# Side-chain replacements in a nanobody against a DUF2383 protein

The target is a DUF2383 domain-containing protein from Pseudoalteromonas, possibly one domain of it: MQRSEKITDIIKVLKGGIDFYSDAKDNIDSNDVRTVFQNMIDEKHKAVTDLQPFAIEEQGEIETGSDTLVDVRKTYTKVMSAIKSNEEHTYIKHLEEVEDKVLEEFDDALEESQPPQCAQVLSQLRERMQICHDKMKALQEATS

The starting nanobody, numbered sequentially rather than by an antibody scheme, is: EVQLVESGGGLVQAGGSLRLSCVASGITVSNAPLAWYRQPPGNERDWVATIIDGSVHYADSVKGRFTVSRDNAKNTLYLQMNSLEPEDTATYYCWDIPNNIWGQGTLVTVSS

This is the structural model for those sequences.
């Protein structure tokens, strides 16, 4: 029986990203940047919701955990430190790195032999996460 | 619904100038992070400039030659392009970053 794989890893990274953008949004002064961060949060919530059925297939229950990977937690520390130091380009750069990691997790899952329904959802969400990445890249360029 | 409509493209000689317009509806240009991108024929879209919180940032290739401005009364974003070079030939797009809305583009052709 084929089951979905690596879906819980994606959900953890997405939920970690939601936390990053939520904390950053609450601690910055730019209305335009805040609007983009809220969109990132909304897109990642939708992606998590869409993936939970496949997390149940993978592990028997929904995934509630946030990302515990050392590299992502290091990125969170860099983001919050840059916000405290009022270094806008720096925290946007590190948040763009979160988007790179999200795309990597989707790509890793798409390399697996997934059930067709899961693969279709993964591909659709990967396209949406590419748009999220492109928005953050635009902010990074605009603040450099 | 958000819409962006670019205009002002055309044929211009090298060294010339053009002003592009991006008329917005469904958003207020003074309250939105907006960007100009361009797509040279047969190539991917390249970043040109972004306005965020009233500040404008430019790609190195256009810095000093292109200027972004807004007319809030007309809800319009402008791209003033001076000292145009053949390498500036492209379709120019404006982009509403949060909503991921692109205009249809306006073609600029710079002849030598």
């Amino acid at each position: 029986m084929q089951r979905s794989e690596k879906i819980t890893d994606i959900i953890k990274v997405l939920k970690g990203g939601i936390d990053f953008y939520s904390d950053a949004k609450d601690n910055i002064d730019s209305n335009d940047v805040r609007t983009v961060f809220q969109n990132m949060i909304d897109e990642k919530h939708k992606a998590v919701t869409d993936l939970q059925p496949f997390a149940i297939e993978e592990q028997g229950e929904i995934e509630t955990g946030s990302d515990t990977l050392v590299d992502v937690r290091k990125t969170y520390t860099k983001v919050m430190s840059a916000i405290k130091s009022n270094e806008e380009h720096t925290y946007i750069k590190h948040l763009e790195e979160v988007e790179d990691k999200v795309l990597e997790e989707f790509d890793d899952a798409l390399e697996e032999s997934q059930p067709p329904q899961c693969a279709q959802v993964l591909s659709q969400l990967r396209e949406r996460m590419q748009i999220c990445h492109d928005k953050m890249k635009a902010l990074q360029e605009a603040t450099s | 619904e958000v819409q962006l409509v670019e205009s002002g493209g055309g044929l211009v000689q090298a060294g010339g100038s053009l002003r592009l317009s991006c008329v917005a509806s469904g958003i207020t240009v003074s309250n939105a992070p907006l960007a100009w991108y361009r797509q040279p024929p047969g190539n991917e879209r390249d970043w040109v400039a972004t306005i965020i919180d009233g500040s404008v940032h430019y790609a190195d290739s256009v810095k000093g030659r292109f200027t972004v401005s807004r007319d809030n009364a007309k809800n319009t974003l402008y791209l003033q392009m001076n000292s145009l070079e053949p390498e500036d030939t492209a379709t120019y797009y404006c982009w509403d970053i949060p909503n991921n809305i692109w205009g249809q583009g306006t073609l600029v052709t710079v002849s030598s």

All structures and effects described here come from computation, not experiment.

## P33A

With the starting nanobody as the reference, what happens when alanine replaces its CDR1 residue Pro33? Computed binding goes down sharply. Proline packs against the target's Asp32, whereas the alanine variant has no reliable docking position. A lone methyl group may fill too little space here.

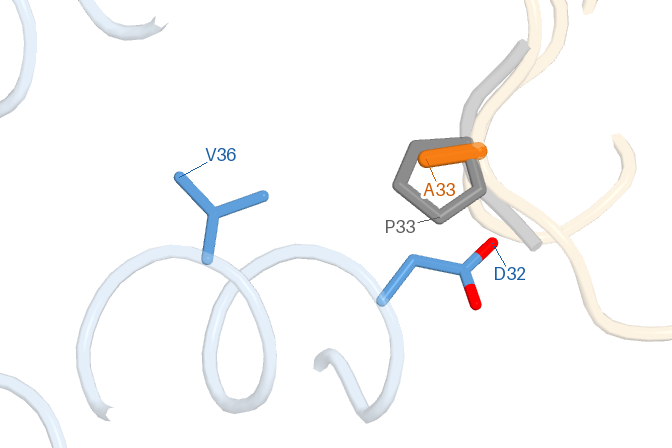
P33A beside target Asp32 and Val36, with the old side chain gray, the new one orange and target residues blue. Only one of the repeated predictions is pictured each time, with dashes for its possible hydrogen bonds; the description keeps to bonds found in a majority of the models.

## I97F

How does the binder fare with phenylalanine for Ile97 in CDR3? Computed binding drops steeply. Isoleucine rests against target Lys135, whose long hydrocarbon stem can suit a nonpolar neighbor. With phenylalanine the complex becomes uncertain, perhaps because the broad ring does not fit.

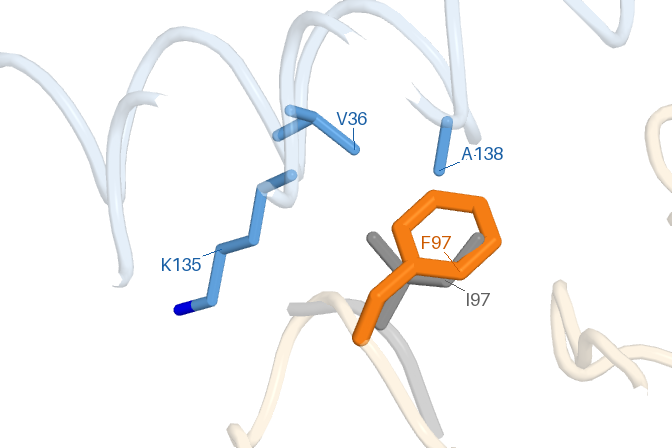
I97F with target Val36, Lys135 and Ala138.

## N31S

Does changing the binder's Asn31 to serine in CDR1 matter? Computed binding stays about level. Both polar side chains only graze target Asp32, so little seems to be at stake. The reference is still the starting design.

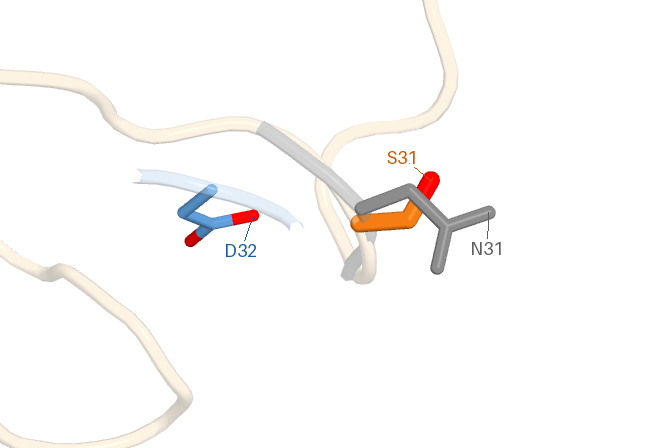
N31S near target Asp32.

## P33N

What does asparagine do in place of the binder's Pro33? It sends computed binding far down. Proline's packing on target Asp32 gives way to a complex that cannot be modelled with confidence. Asparagine is larger than alanine, so this site may need nonpolar surface as well as size.

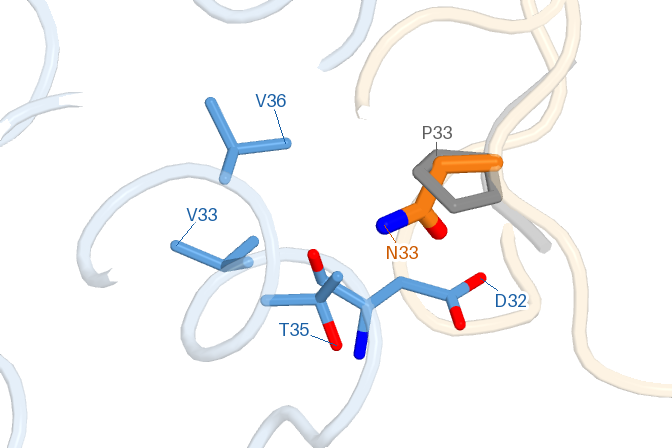
P33N laid onto the reference pose, with target Asp32, Val33, Thr35 and Val36.

## P98N

And what does asparagine do at the binder's Pro98, in CDR3? Computed binding again goes down a long way. Proline lies against target Thr35 and Val36, and its backbone hydrogen-bonds to Lys135. The variant finds no convincing placement, plausibly because a polar amide is a poor partner for valine.

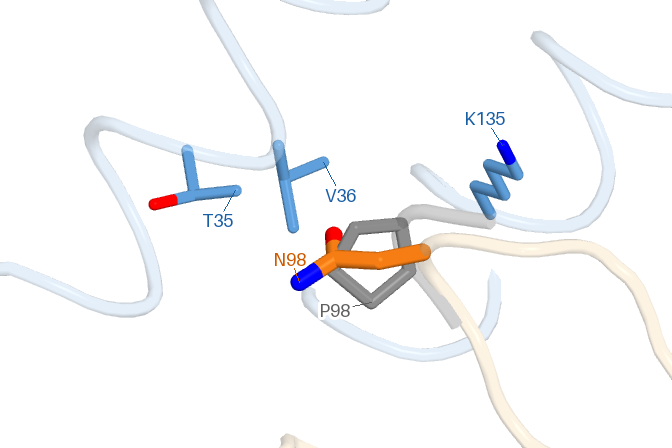
P98N with target Thr35, Val36 and Lys135.

## P98G

What if the binder's Pro98 becomes glycine instead? The fall in computed binding is large, and no dependable complex emerges. Glycine has no side chain to lay on target Thr35 and Val36. It may also loosen the backbone that bonds to Lys135.

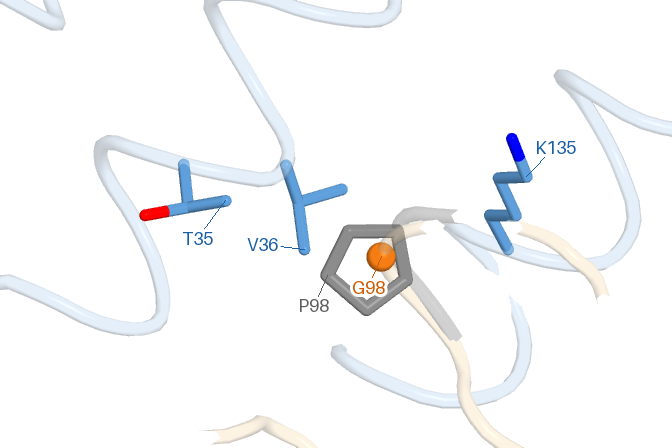
P98G laid onto the reference pose, with target Thr35, Val36 and Lys135.

## T50N

How does asparagine compare with the binder's Thr50 in CDR2? Computed binding goes down heavily. Threonine packs on target Ala142, while the variant's placement is unresolved. Alanine's side chain offers an amide no hydrogen bond, so threonine's compact, methyl-bearing shape probably suits it better.

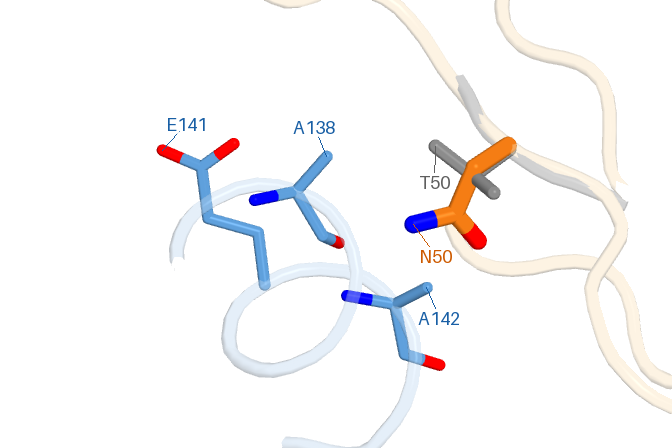
T50N laid onto the reference pose, with target Ala138, Glu141 and Ala142.

## A32Q

What comes of lengthening the binder's Ala32, in CDR1, to glutamine? There is little change in computed binding. Alanine brushes target Asp32, and glutamine brushes Thr35 as well, but neither packs firmly. The starting design remains the reference.

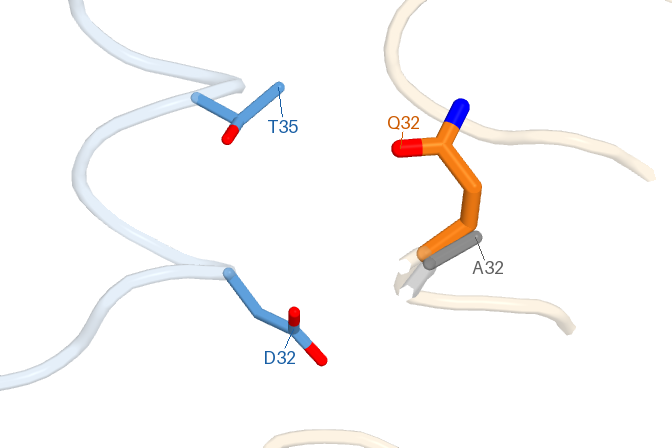
A32Q near target Asp32 and Thr35.

## I51M

What is the effect of methionine at the binder's Ile51 in CDR2? Computed binding goes up. Isoleucine has no consistent contact with the target, and methionine only skims target Asp32, so direct contacts do not explain the gain. The flexible side chain might let the loop settle differently. This design becomes the reference.

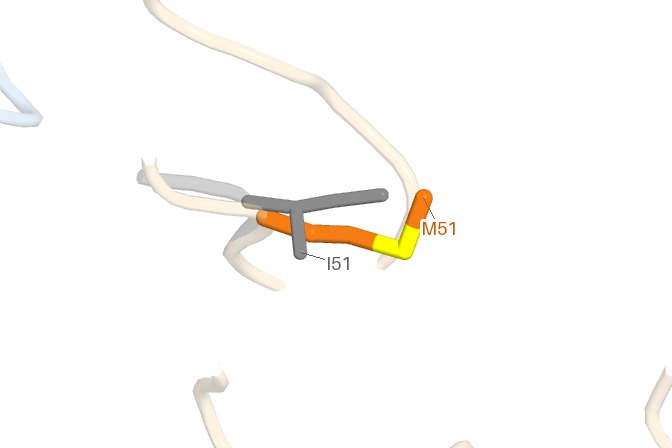
Close-up of I51M, with no target residue near enough to be drawn.

## P98I

With Met51 in place, how does isoleucine serve at the binder's Pro98? Computed binding goes down. Isoleucine keeps the packing on target Thr35 and Val36 and the backbone bond to Lys135. However, a backbone hydrogen bond that the reference makes to target Asn39 is lost, as is the packing of binder Asn100 on Lys135.

Together, the replacements here suggest that nonpolar bulk preserves the docking, while proline's ring also shapes the loop.

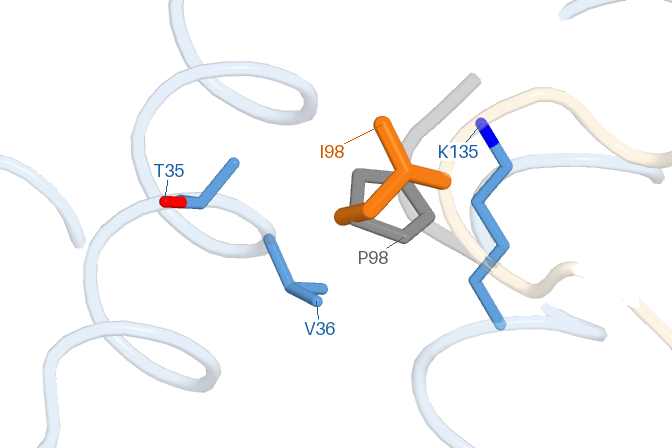
P98I with target Thr35, Val36 and Lys135.

## P33N with Met51

What does asparagine at binder position 33 do in the current reference? Computed binding plunges, as it did before. Proline's contact with target Asp32 again gives way to an uncertain complex, so Met51 does not compensate.

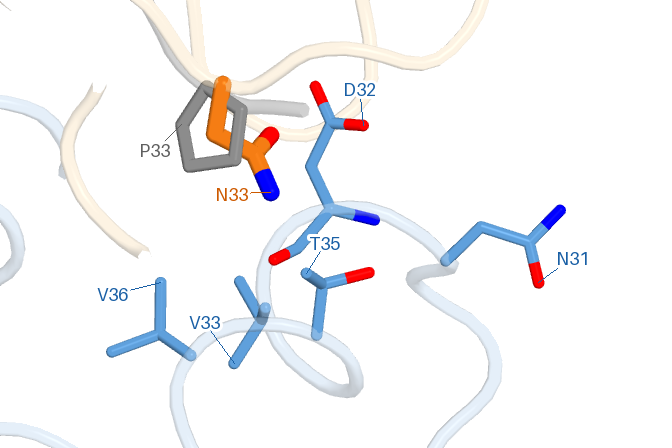
P33N laid onto the reference pose, with target Asn31, Asp32, Val33, Thr35 and Val36.

## S30T

Does threonine in place of the binder's Ser30, in CDR1, make a difference? Computed binding is essentially unchanged. Serine has no steady partner, and threonine makes only glancing contact with target Asp32. The added methyl appears to lie at the margin of the interface, and the reference keeps serine.

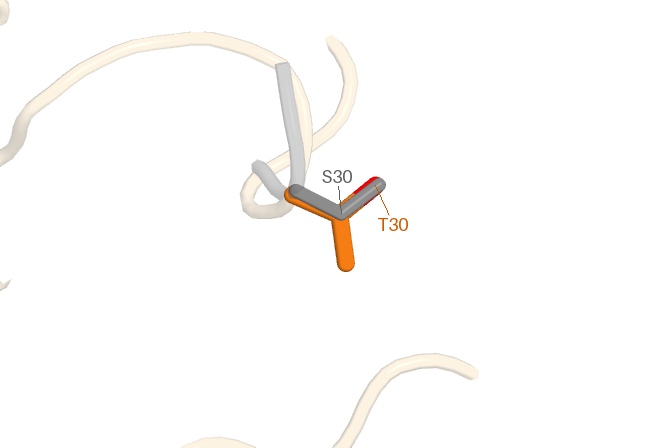
Close-up of S30T, with no target residue near enough to be drawn.

## P33L

What happens when the binder's Pro33 becomes leucine? Computed binding goes up by a wide margin, making this the new reference. Leucine packs on target Asp32, as proline does. Elsewhere, the binder's framework residue Tyr37 gains a hydrogen bond to target Glu141, while binder Asn100 stops packing on Lys135.

A larger nonpolar side chain may fill the site better and reseat the binder. That would fit the losses with small alanine and polar asparagine.

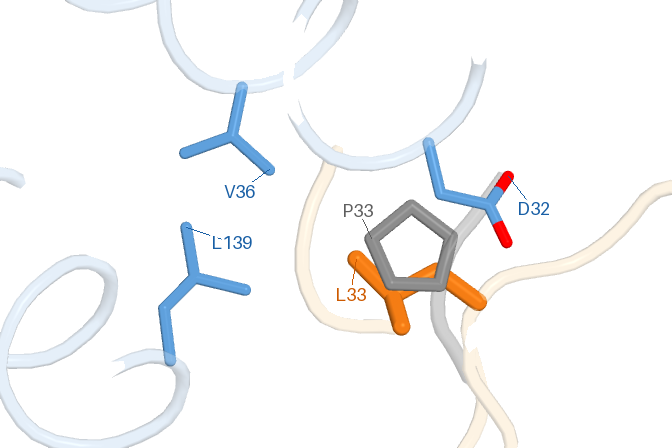
P33L with target Asp32, Val36 and Leu139.

## L33Q

How does glutamine compare with the binder's new Leu33? Computed binding goes down drastically. Leucine's packing on target Asp32 is replaced by no credible docking position. The two side chains are similar in size, which points to nonpolar character as a requirement, even beside an acidic residue.

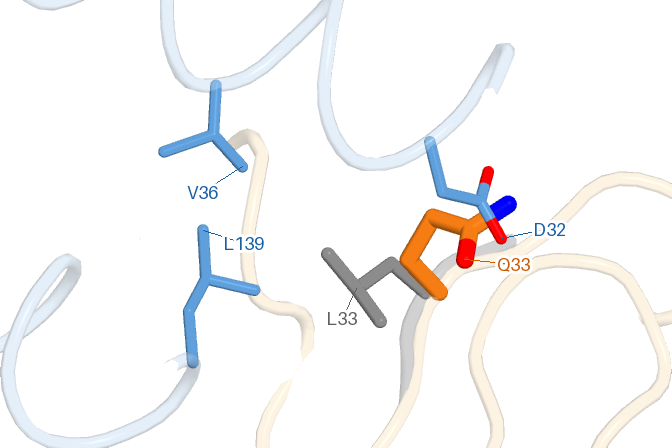
L33Q laid onto the reference pose, with target Asp32, Val36 and Leu139.

## H57F

What follows from exchanging the binder's His57, in CDR2, for phenylalanine? Down goes computed binding. Histidine packs on target Ala142 and hydrogen-bonds to its backbone. Phenylalanine cannot form that bond and instead lies against target Asp32, Val33, Val36 and Leu139, while binder Trp95 loses its contact with target Asp134. The new packing apparently cannot make up for the lost polar anchor.

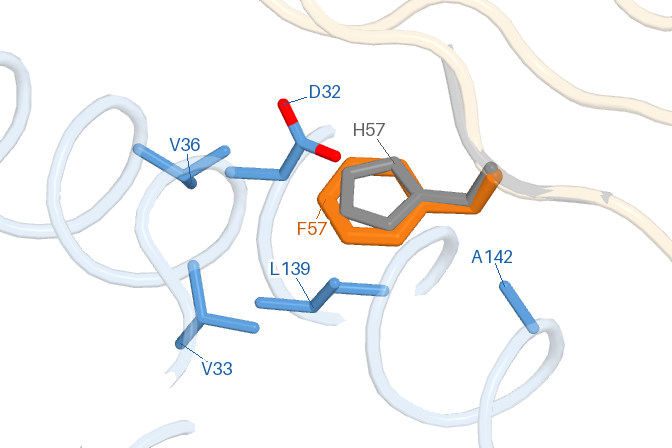
H57F with the reference binder laid onto the variant's pose, showing target Asp32, Val33, Val36, Leu139 and Ala142.

## I52L

What does swapping the binder's Ile52, in CDR2, for its isomer leucine do? Computed binding goes up. In the reference, isoleucine only lightly touches target Asp32, Val33 and Leu139, whereas leucine packs against Asp32. Moving the branch one carbon outward probably improves the fit. Leu52 joins Met51 and Leu33 in the reference.

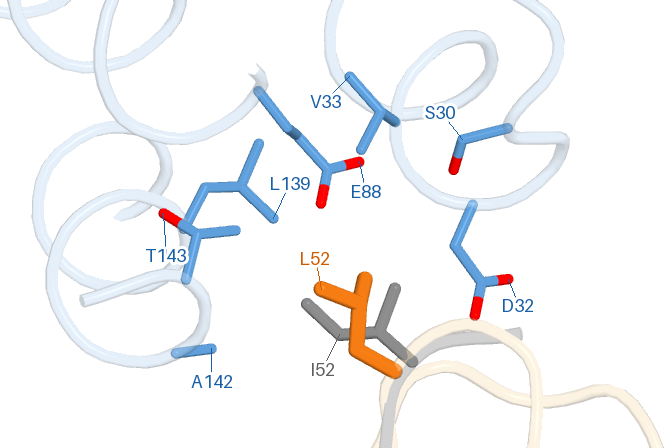
I52L with target residues including Asp32, Val33 and Leu139.

## W95G

What happens with glycine at the binder's Trp95 in CDR3? A steep drop in computed binding follows. Tryptophan spreads across Asp134, Lys135 and Ala138 on a target helix. Without it the binder has no trustworthy placement, suggesting that the broad ring is a major support.

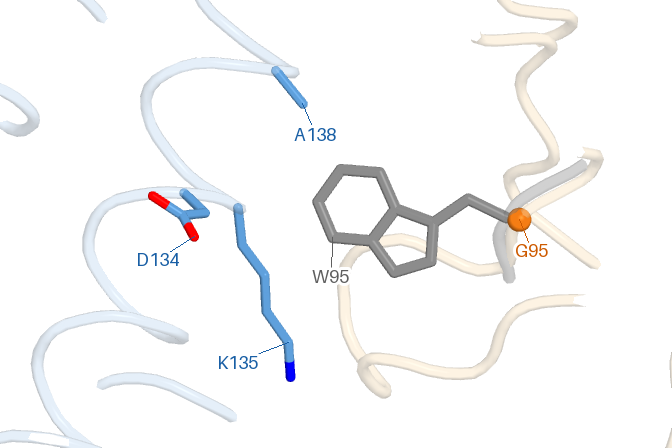
W95G laid onto the reference pose, with target Asp134, Lys135 and Ala138.

## W95E

And if the binder's Trp95 becomes glutamate? Computed binding goes far down. Of tryptophan's packing on target Asp134, Lys135 and Ala138, only a faint touch on Ala138 remains. Glutamate forms no salt bridge with Lys135 and might be repelled by Asp134. As with glycine, lost surface is the likely common cause.

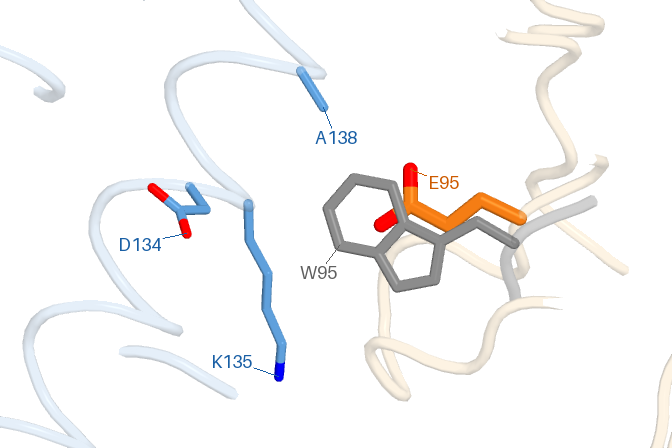
W95E with target Asp134, Lys135 and Ala138.

## What this target wants from a binder

The best design carries P33L/I51M/I52L. Its computed binding is far above that of the start, and its interface is predicted with confidence.

Its sequence is: EVQLVESGGGLVQAGGSLRLSCVASGITVSNALLAWYRQPPGNERDWVATMLDGSVHYADSVKGRFTVSRDNAKNTLYLQMNSLEPEDTATYYCWDIPNNIWGQGTLVTVSS

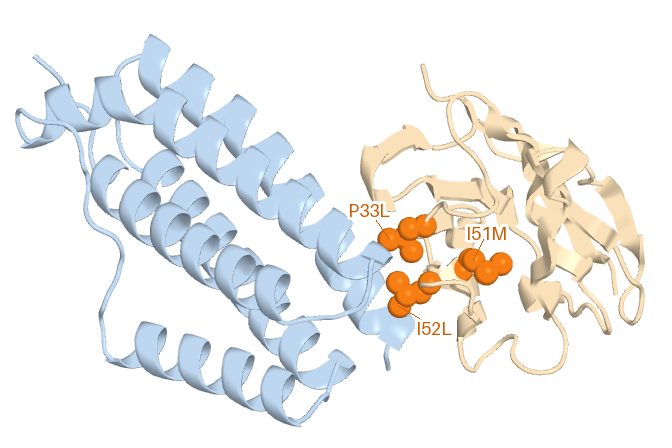
The whole final complex, with the target pale blue, the binder pale orange and side chains that differ from the start as orange spheres.

Around target Asp32, the predictions favor nonpolar packing from leucines at binder positions 33 and 52, with methionine at 51 helping for unclear reasons. Binder Asp53 hydrogen-bonds to target Ser30 and Asp32, although it sits close to the like charges of Asp32 and Glu88. No step tests it.

Around target Lys135, they favor the broad ring of binder Trp95, the aliphatic Ile97, and Pro98, which packs on target Thr35 and bonds to Lys135 through its backbone. At target Ala142, they favor compact Thr50 and the hydrogen-bonding His57. Binder Tyr37 and Trp47 engage target Glu141, and binder Asn100 packs on target Ile131, though these too are untested.

The predictions argue against alanine or polar amides at binder position 33, asparagine at 50, phenylalanine at 57 or 97, glycine or glutamate at 95, and every replacement tried for Pro98. Those tried at binder positions 30 to 32 matter little. Although the target's surface is rich in charges, the modelled gains all come from exchanging one nonpolar side chain for another.